# Designing a minibinder against a Planctopirus DUF721 protein

The target is a DUF721 domain-containing protein from Planctopirus, possibly just one domain of it.

Target sequence: MSDDPPPRQLGDVLAQLMQLRGYSQIQEDDRLRSAWKQVVPAAYSTLTRPAKISRGVLQVYVSHPAALSELSAFHQKPIVENLQKILPELKLKDIKFRLG

Starting binder: NNNAGGADPNETPEQRRKRRAAILRKIKIQKQMVAVLIDSMKANARAIIRLRRDGSPGALREARRLTRVYRAMAKQLRKELKILAKLYAALN

Backbone model:
Amino acid sequence: MSDDPPPRQLGDVLAQLMQLRGYSQIQEDDRLRSAWKQVVPAAYSTLTRPAKISRGVLQVYVSHPAALSELSAFHQKPIVENLQKILPELKLKDIKFRLG
Amino acid sequence: NNNAGGADPNETPEQRRKRRAAILRKIKIQKQMVAVLIDSMKANARAIIRLRRDGSPGALREARRLTRVYRAMAKQLRKELKILAKLYAALN
């Protein structure tokens, strides 16, 4: 009787589900950041941060305009190919570099 | 097992291990979400039964309220089970 868990409010249950889904997202984000460090040229490691993937496109924020230009022009294809090898579950199609 | 959610036919054994590991991590969390819903529905069902045995007008009103919550949880559980089934299909 007194040991039975009390009835749950819907809002509390939904909040607990949102916390679990948030934990799963943090794990996926950590894997992405680790893979990014492996594939990005060392000169750009501190100037870039991967954000989120939408419809197969990874957004990457770049803190410096010159790095943005060079990554976009010369490094995009090799980085996509290497990320596809490391994280095949992402089904990555492309990377979009943005100043930020 | 759906080819649209399945493996790339050119997948290497290492790529297969990485893909499956990622899916298994998602399954672990998804099973926890399902367990939260099932445990919560059990707690609400027990409370509903007790309130219906009481039978007072206040107890019956509360039982009806908890029944609506139970139904909302069941709807959410069906959604989470569909996601879990898709994750298992993607392991192939």

All structures and effects described here come from computational prediction, and real binding may differ.

## Along the binder's first helix

The first variant pairs K18R with M33I. Binder K18 rests against target P88, and M33 against target L17, L20 and R21. If the binder takes on both, its engagement will likely be preserved. I33 keeps the same partners, suggesting that either hydrophobic side chain serves, while R18 moves to target I86 and Q15 leaves target P88. The starting design remains the current lead.

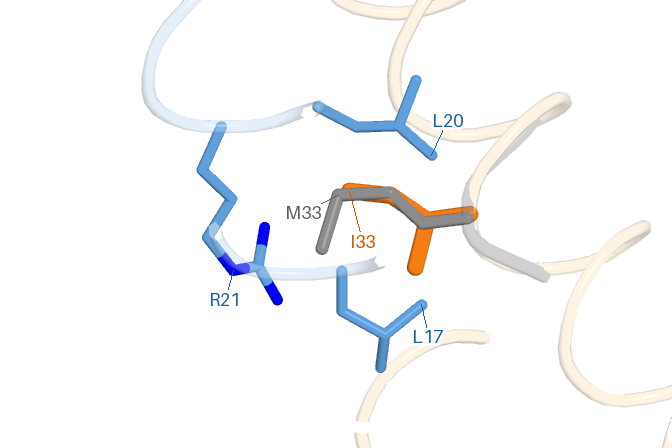
M33I beside target L17, L20 and R21, with the old side chain gray, the new one orange and target residues blue. In every panel, a dashed line is a polar contact in that particular model; the discussion ignores those that don't recur across predictions.

Next come R19H and R25E. R19 grazes target E89, while R25 lies against the like-charged target R31. With these mutations, predicted affinity falls. H19 meets target E89, and E25 hydrogen-bonds to target Q27 instead of pairing with R31. The nearby target acids E28 and E89 may make a negative charge unwelcome.

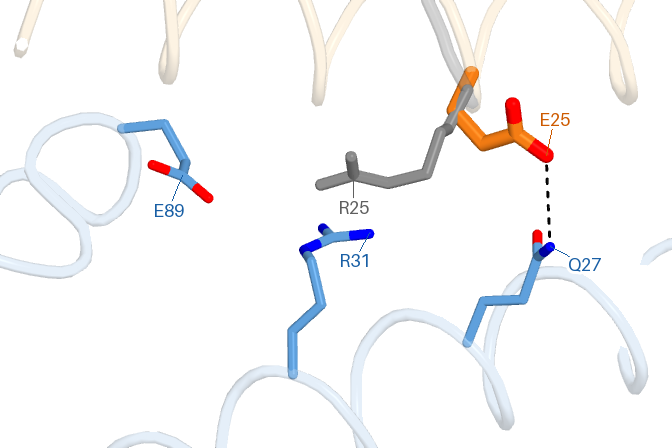
R25E with target Q27, R31 and E89.

K18A shortens a side chain touching target P88, and A45H changes one with no steady contact. The pair likely makes the binder neither tighter nor looser than the current lead, and is not kept. A18 still reaches target P88 and H45 finds no partner, so lysine's length and charge seem dispensable at this stage.

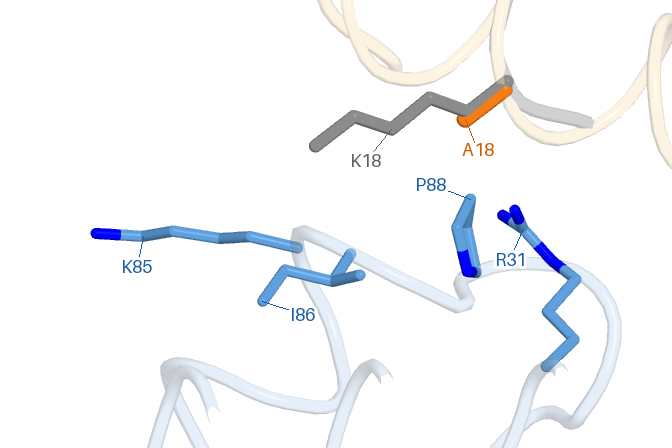
K18A with target R31, K85, I86 and P88.

## Near the target's N-terminus

A47Y and M73W replace residues that touch target P7 and target R8 and V13, respectively. If the binder takes them on, its engagement will likely be severely impaired. The model cannot place it reliably. One or both aromatic rings may be too bulky for this part of the interface.

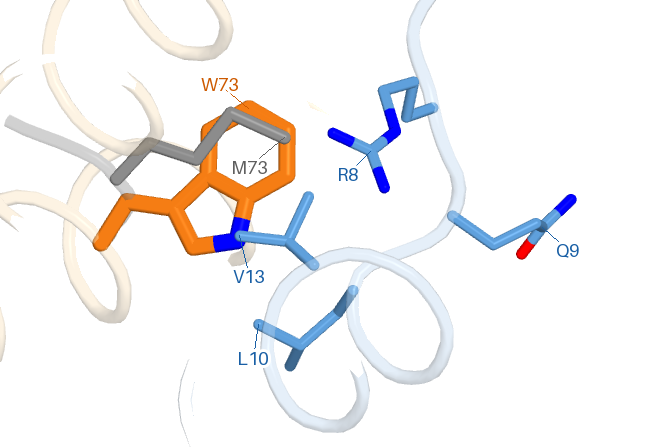
M73W with target R8, Q9, L10 and V13.

## The target's C-terminal region and central helix

Q15A removes an amide side chain lying against target P88, and K26M a charge that brushes target E28. With both, computed affinity drops steeply, and no dependable binding arrangement emerges. Such modest original contacts do little to explain the loss.

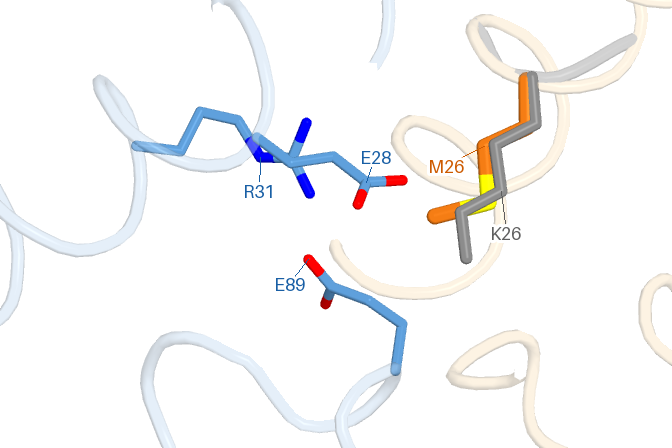
K26M with target E28, R31 and E89.

The next variant combines Q15E, R25Q and I29L. Q15 touches target P88, R25 target R31, and I29 target L20, Y23 and S24. The combination likely makes the binder looser than the current lead. E15 adds target K85, Q25 turns to target Q27, and L29 retains only target S24. Binder Q32 and Q76 also lose target L20 and L14. Losing the arginine is a plausible cause, though it is not isolated.

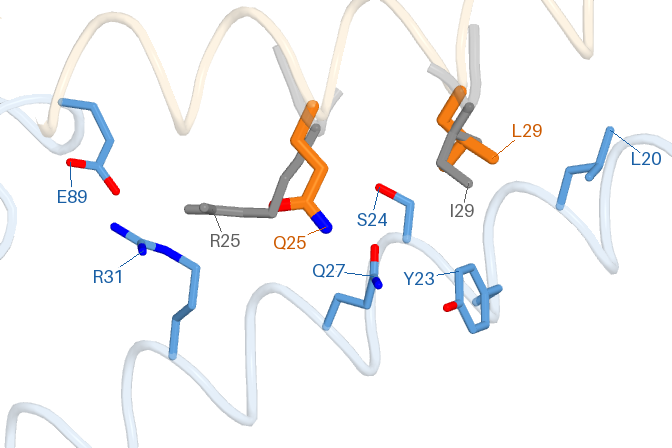
I29L and R25Q with target L20, Y23, S24, Q27, R31 and E89.

## Toward both ends of the interface

Q15L and A43I alter residues that contact target P88 and P5, respectively. If the binder adopts them, its engagement will likely be enhanced. L15 now spans target K85 and P88, I43 spans target P5 and R8, and binder N44 also settles against R8. Branched hydrophobic groups plausibly suit proline rings and the carbon stems of lysine and arginine. This variant becomes the current lead.

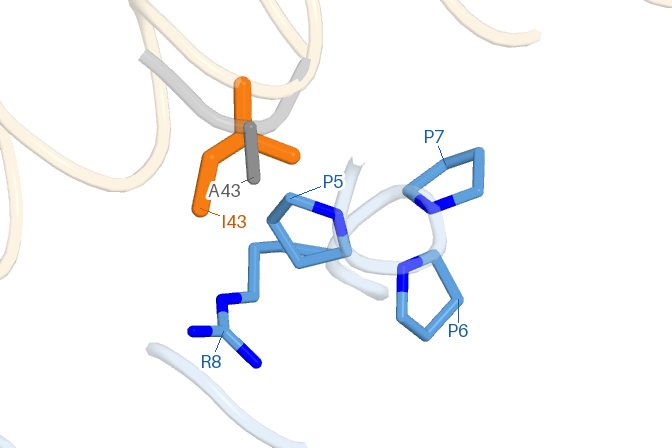
A43I with target P5, P6, P7 and R8.

N3D, D8S, I23V and Q32M follow. Of the old residues, only Q32 has a steady partner, target L20. With all four, modelled affinity rises, and they are carried forward. D3 forms a salt bridge with target K91, S8 hydrogen-bonds to the same lysine, and V23 stays free. M32 offers target L20 a more hydrophobic neighbor, and binder R25 gains a salt bridge with target E89. Several of these changes may contribute.

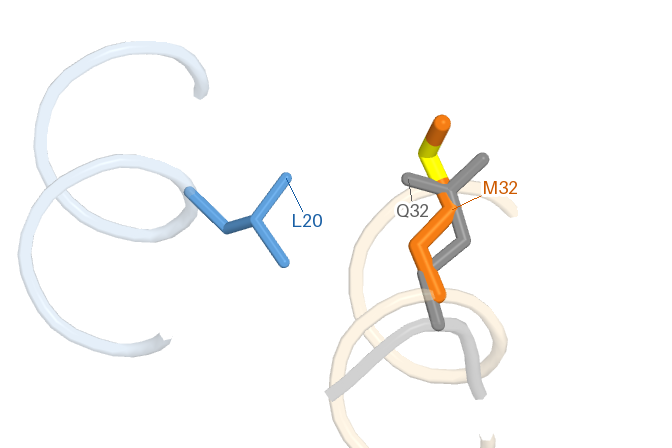
Q32M beside target L20.

## The middle of the interface and its flanks

D3N removes the charge paired with target K91, while I29Q replaces the isoleucine against target L20, Y23 and S24. Together they likely make a much looser binder than the current lead. N3 has no steady contact, and Q29 keeps only target S24. The lost salt bridge may matter, or glutamine may fit poorly here.

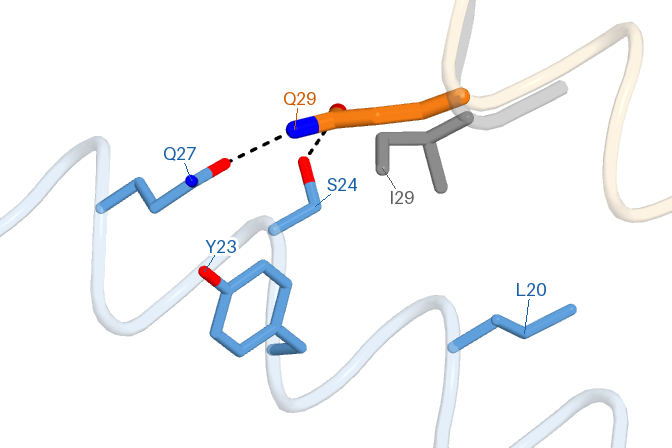
I29Q with target L20, Y23, S24 and Q27.

Another variant carries R25K, L37Q, I43R and R50Y. R25 and R50 form salt bridges with target E89 and D4, L37 touches target L17, and I43 covers target P5 and R8. If the binder takes on this set, its engagement will likely be badly weakened. Its placement becomes uncertain. Possible causes include a polar group beside target L17, charge repulsion from target R8, and the loss of D4's partner.

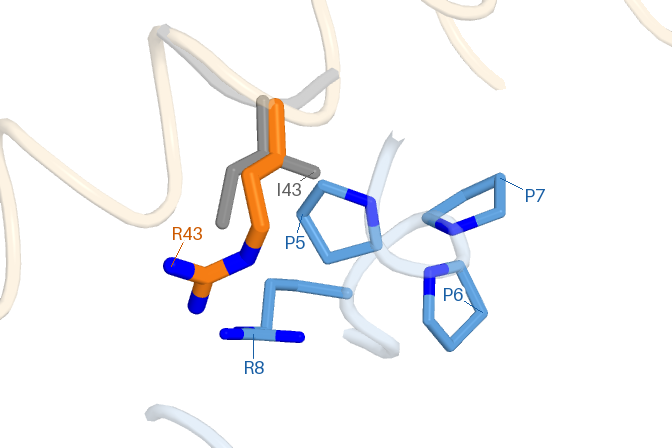
I43R, overlaid on the earlier design's pose, with target P5, P6, P7 and R8.

A22Q, R25E and E80D come next. A22 and R25 both contact target E89, and E80, on the second helix, pairs with target R21. With these three, expected affinity falls sharply. Q22 shifts to target R31, E25 to target Q27, and the shorter D80 hardly reaches target R21 or L17. Binder K26 gains a salt bridge with target E28, apparently too little to offset two broken ones and lost contacts with target K85, P88 and K91.

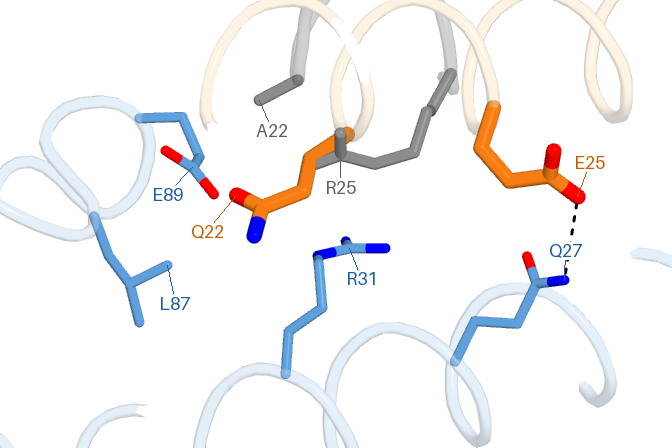
R25E and A22Q with target Q27, R31, L87 and E89.

A4L and L24R change binder positions without steady contacts, while I29T changes the residue against target L20, Y23 and S24. The trio likely makes a tighter binder, and becomes the current lead. L4 and R24 find no partners, T29 touches only target S24, and binder R25 adds a salt bridge with target E28, which may explain the gain. Leucine and glutamine at 29 shed the same contacts as threonine, so that loss alone probably does not explain their variants' results.

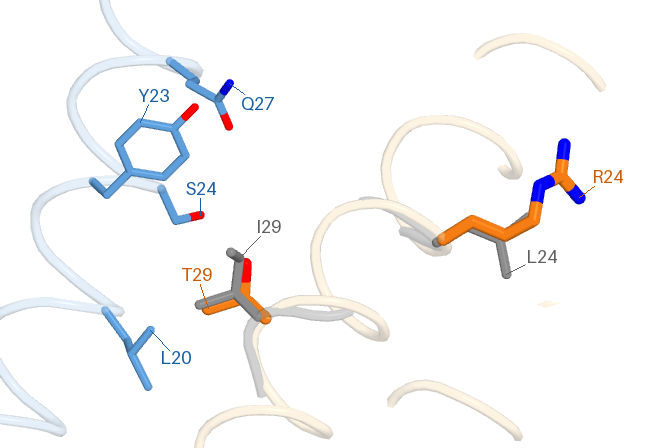
I29T and L24R with target L20, Y23, S24 and Q27.

## Across both target termini

N2Y, K18I, V36L and R50H are tried together. N2 is free, K18 touches target P88 and now hydrogen-bonds to the target K85 backbone, V36 meets target Q16 and L17, and R50 pairs with target D4. If the binder takes these on, its engagement will likely be greatly reduced. Y2 stays free and L36 keeps its partners, but I18 loses the hydrogen bond and H50 only skims target D4. Bonds to target R8, E28 and K91 also vanish, suggesting a widespread loss of polar anchoring.

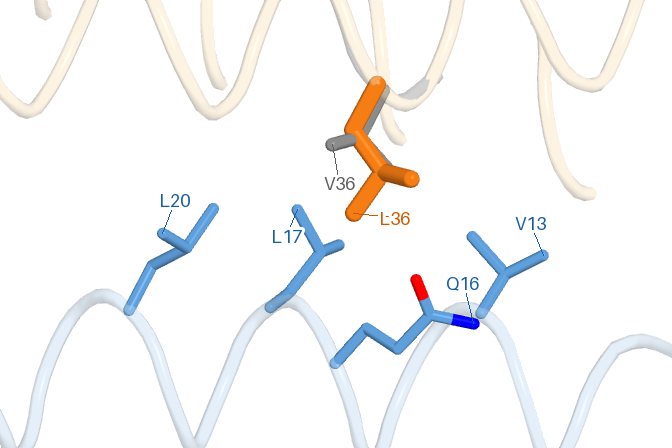
V36L with target V13, Q16, L17 and L20.

The following variant has A22P, S40E, R46L and R50K. A22 touches target E89, S40 hydrogen-bonds to target R8, R46 brushes target D4, and R50 pairs with it. With this set, predicted affinity plunges. Yet P22 and L46 keep their contacts, K50 keeps the salt bridge, and E40 bonds to the target R8 backbone. Proline may distort the first helix, which would fit the loss of binder contacts with target P88 and K91.

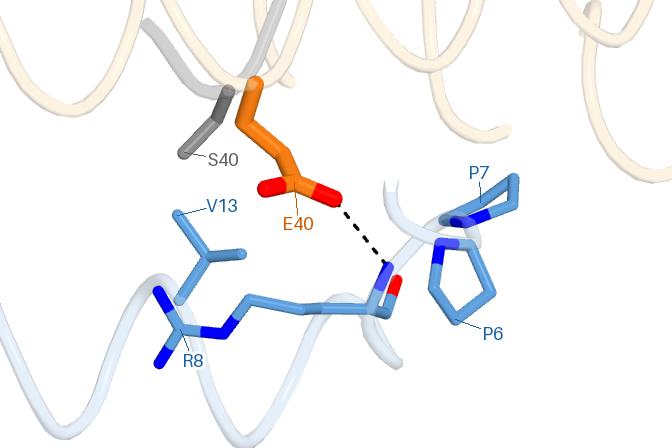
S40E with target P6, P7, R8 and V13.

L15Y, A22V, S40E and E80D replace, in order, the contacts with target K85 and P88, E89, R8, and R21. They likely make the binder far looser than the current lead, and the model finds no convincing complex. Three positions grow and might crowd the interface, while the shorter acid may again fall short of target R21.

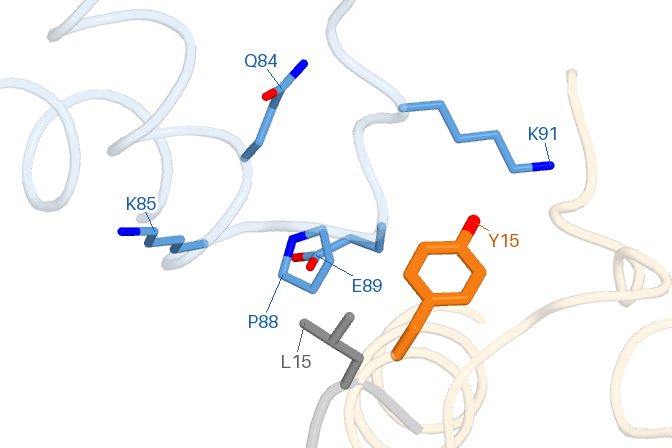
L15Y with target Q84, K85, P88, E89 and K91.

R25Y and R50V replace the arginines that pair with target E28 and E89 and with target D4. If the binder takes on both, its engagement will likely be strongly impaired. Y25 lies against target Q27, and V50 has no steady partner. Neither can supply a positive charge, the probable reason for the loss.

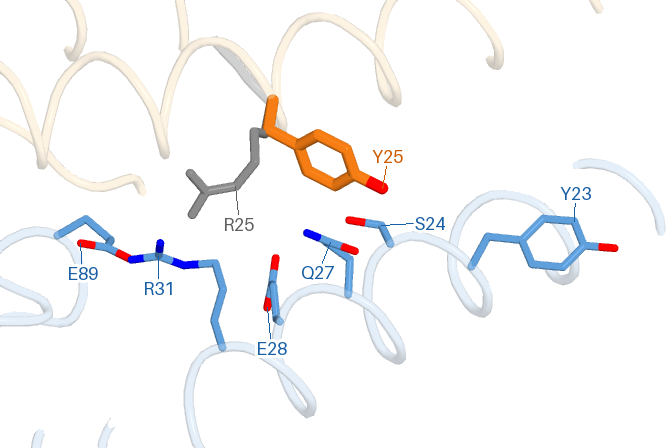
R25Y with target Y23, S24, Q27, E28, R31 and E89.

## The leucine-rich target helix

M33I returns alongside V36I. M33 touches target L17, L20 and R21, and V36 touches target Q16 and L17. With the pair, computed affinity stays about where it was, so the current lead stands. I33 gives up target L20 while I36 picks it up, apparently leaving the hydrophobic surface similarly covered.

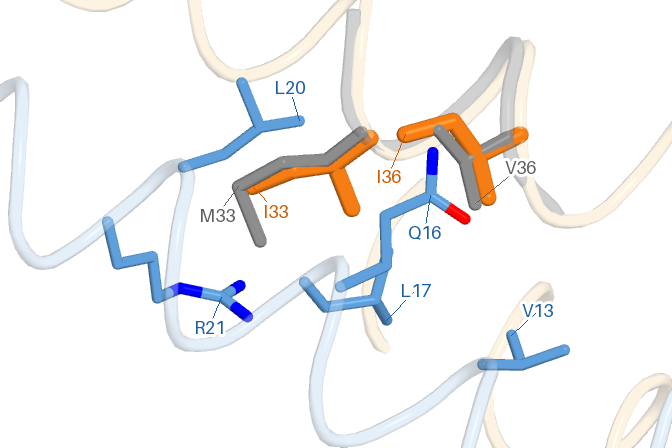
V36I and M33I with target V13, Q16, L17, L20 and R21.

## What the target wants from a binder

The best design carries N3D, A4L, D8S, Q15L, I23V, L24R, I29T, Q32M and A43I, and is predicted to bind far better than the start.

Final binder: NNDLGGASPNETPELRRKRRAAVRRKIKTQKMMVAVLIDSMKINARAIIRLRRDGSPGALREARRLTRVYRAMAKQLRKELKILAKLYAALN

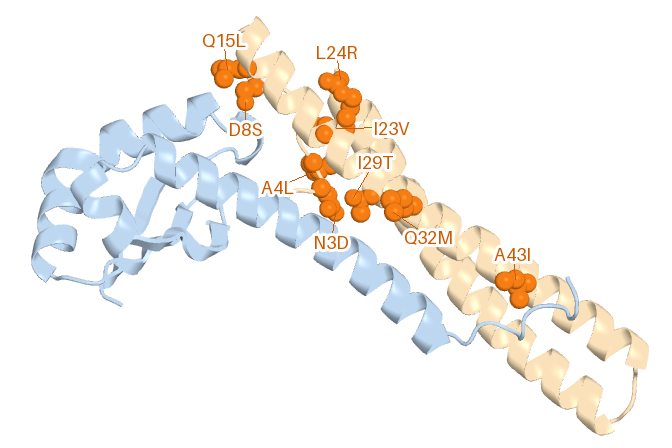
The final complex, with the target pale blue, the binder pale orange and side chains that differ from the start as orange spheres.

The predictions favor a hydrophobic center, with binder M32, M33, V36 and L37 covering target L17 and L20, and V69, A72 and M73 covering target L10 and V13. Isoleucine is tolerated at 33 and 36, and the small, polar T29 suffices beside target S24. Toward the ends, they favor branched hydrophobic residues: L15 against target K85 and P88, and I43 against target P5 and R8.

Polar contacts complete the modelled interface. Binder R25 pairs with target E28 and E89, R50 with target D4, and E80 with target R21. Binder S40 and N44 hydrogen-bond to target R8, and S8 and the G6 backbone to target K91. The salt bridge from binder D3 does not persist in the final model.

The predictions argue against replacing R25 or R50, shortening E80, enlarging A22 or S40, and putting large aromatics at 15, 47 or 73. Because every mutation arrived in company, these preferences are inferred from combinations, and no single substitution's effect is established.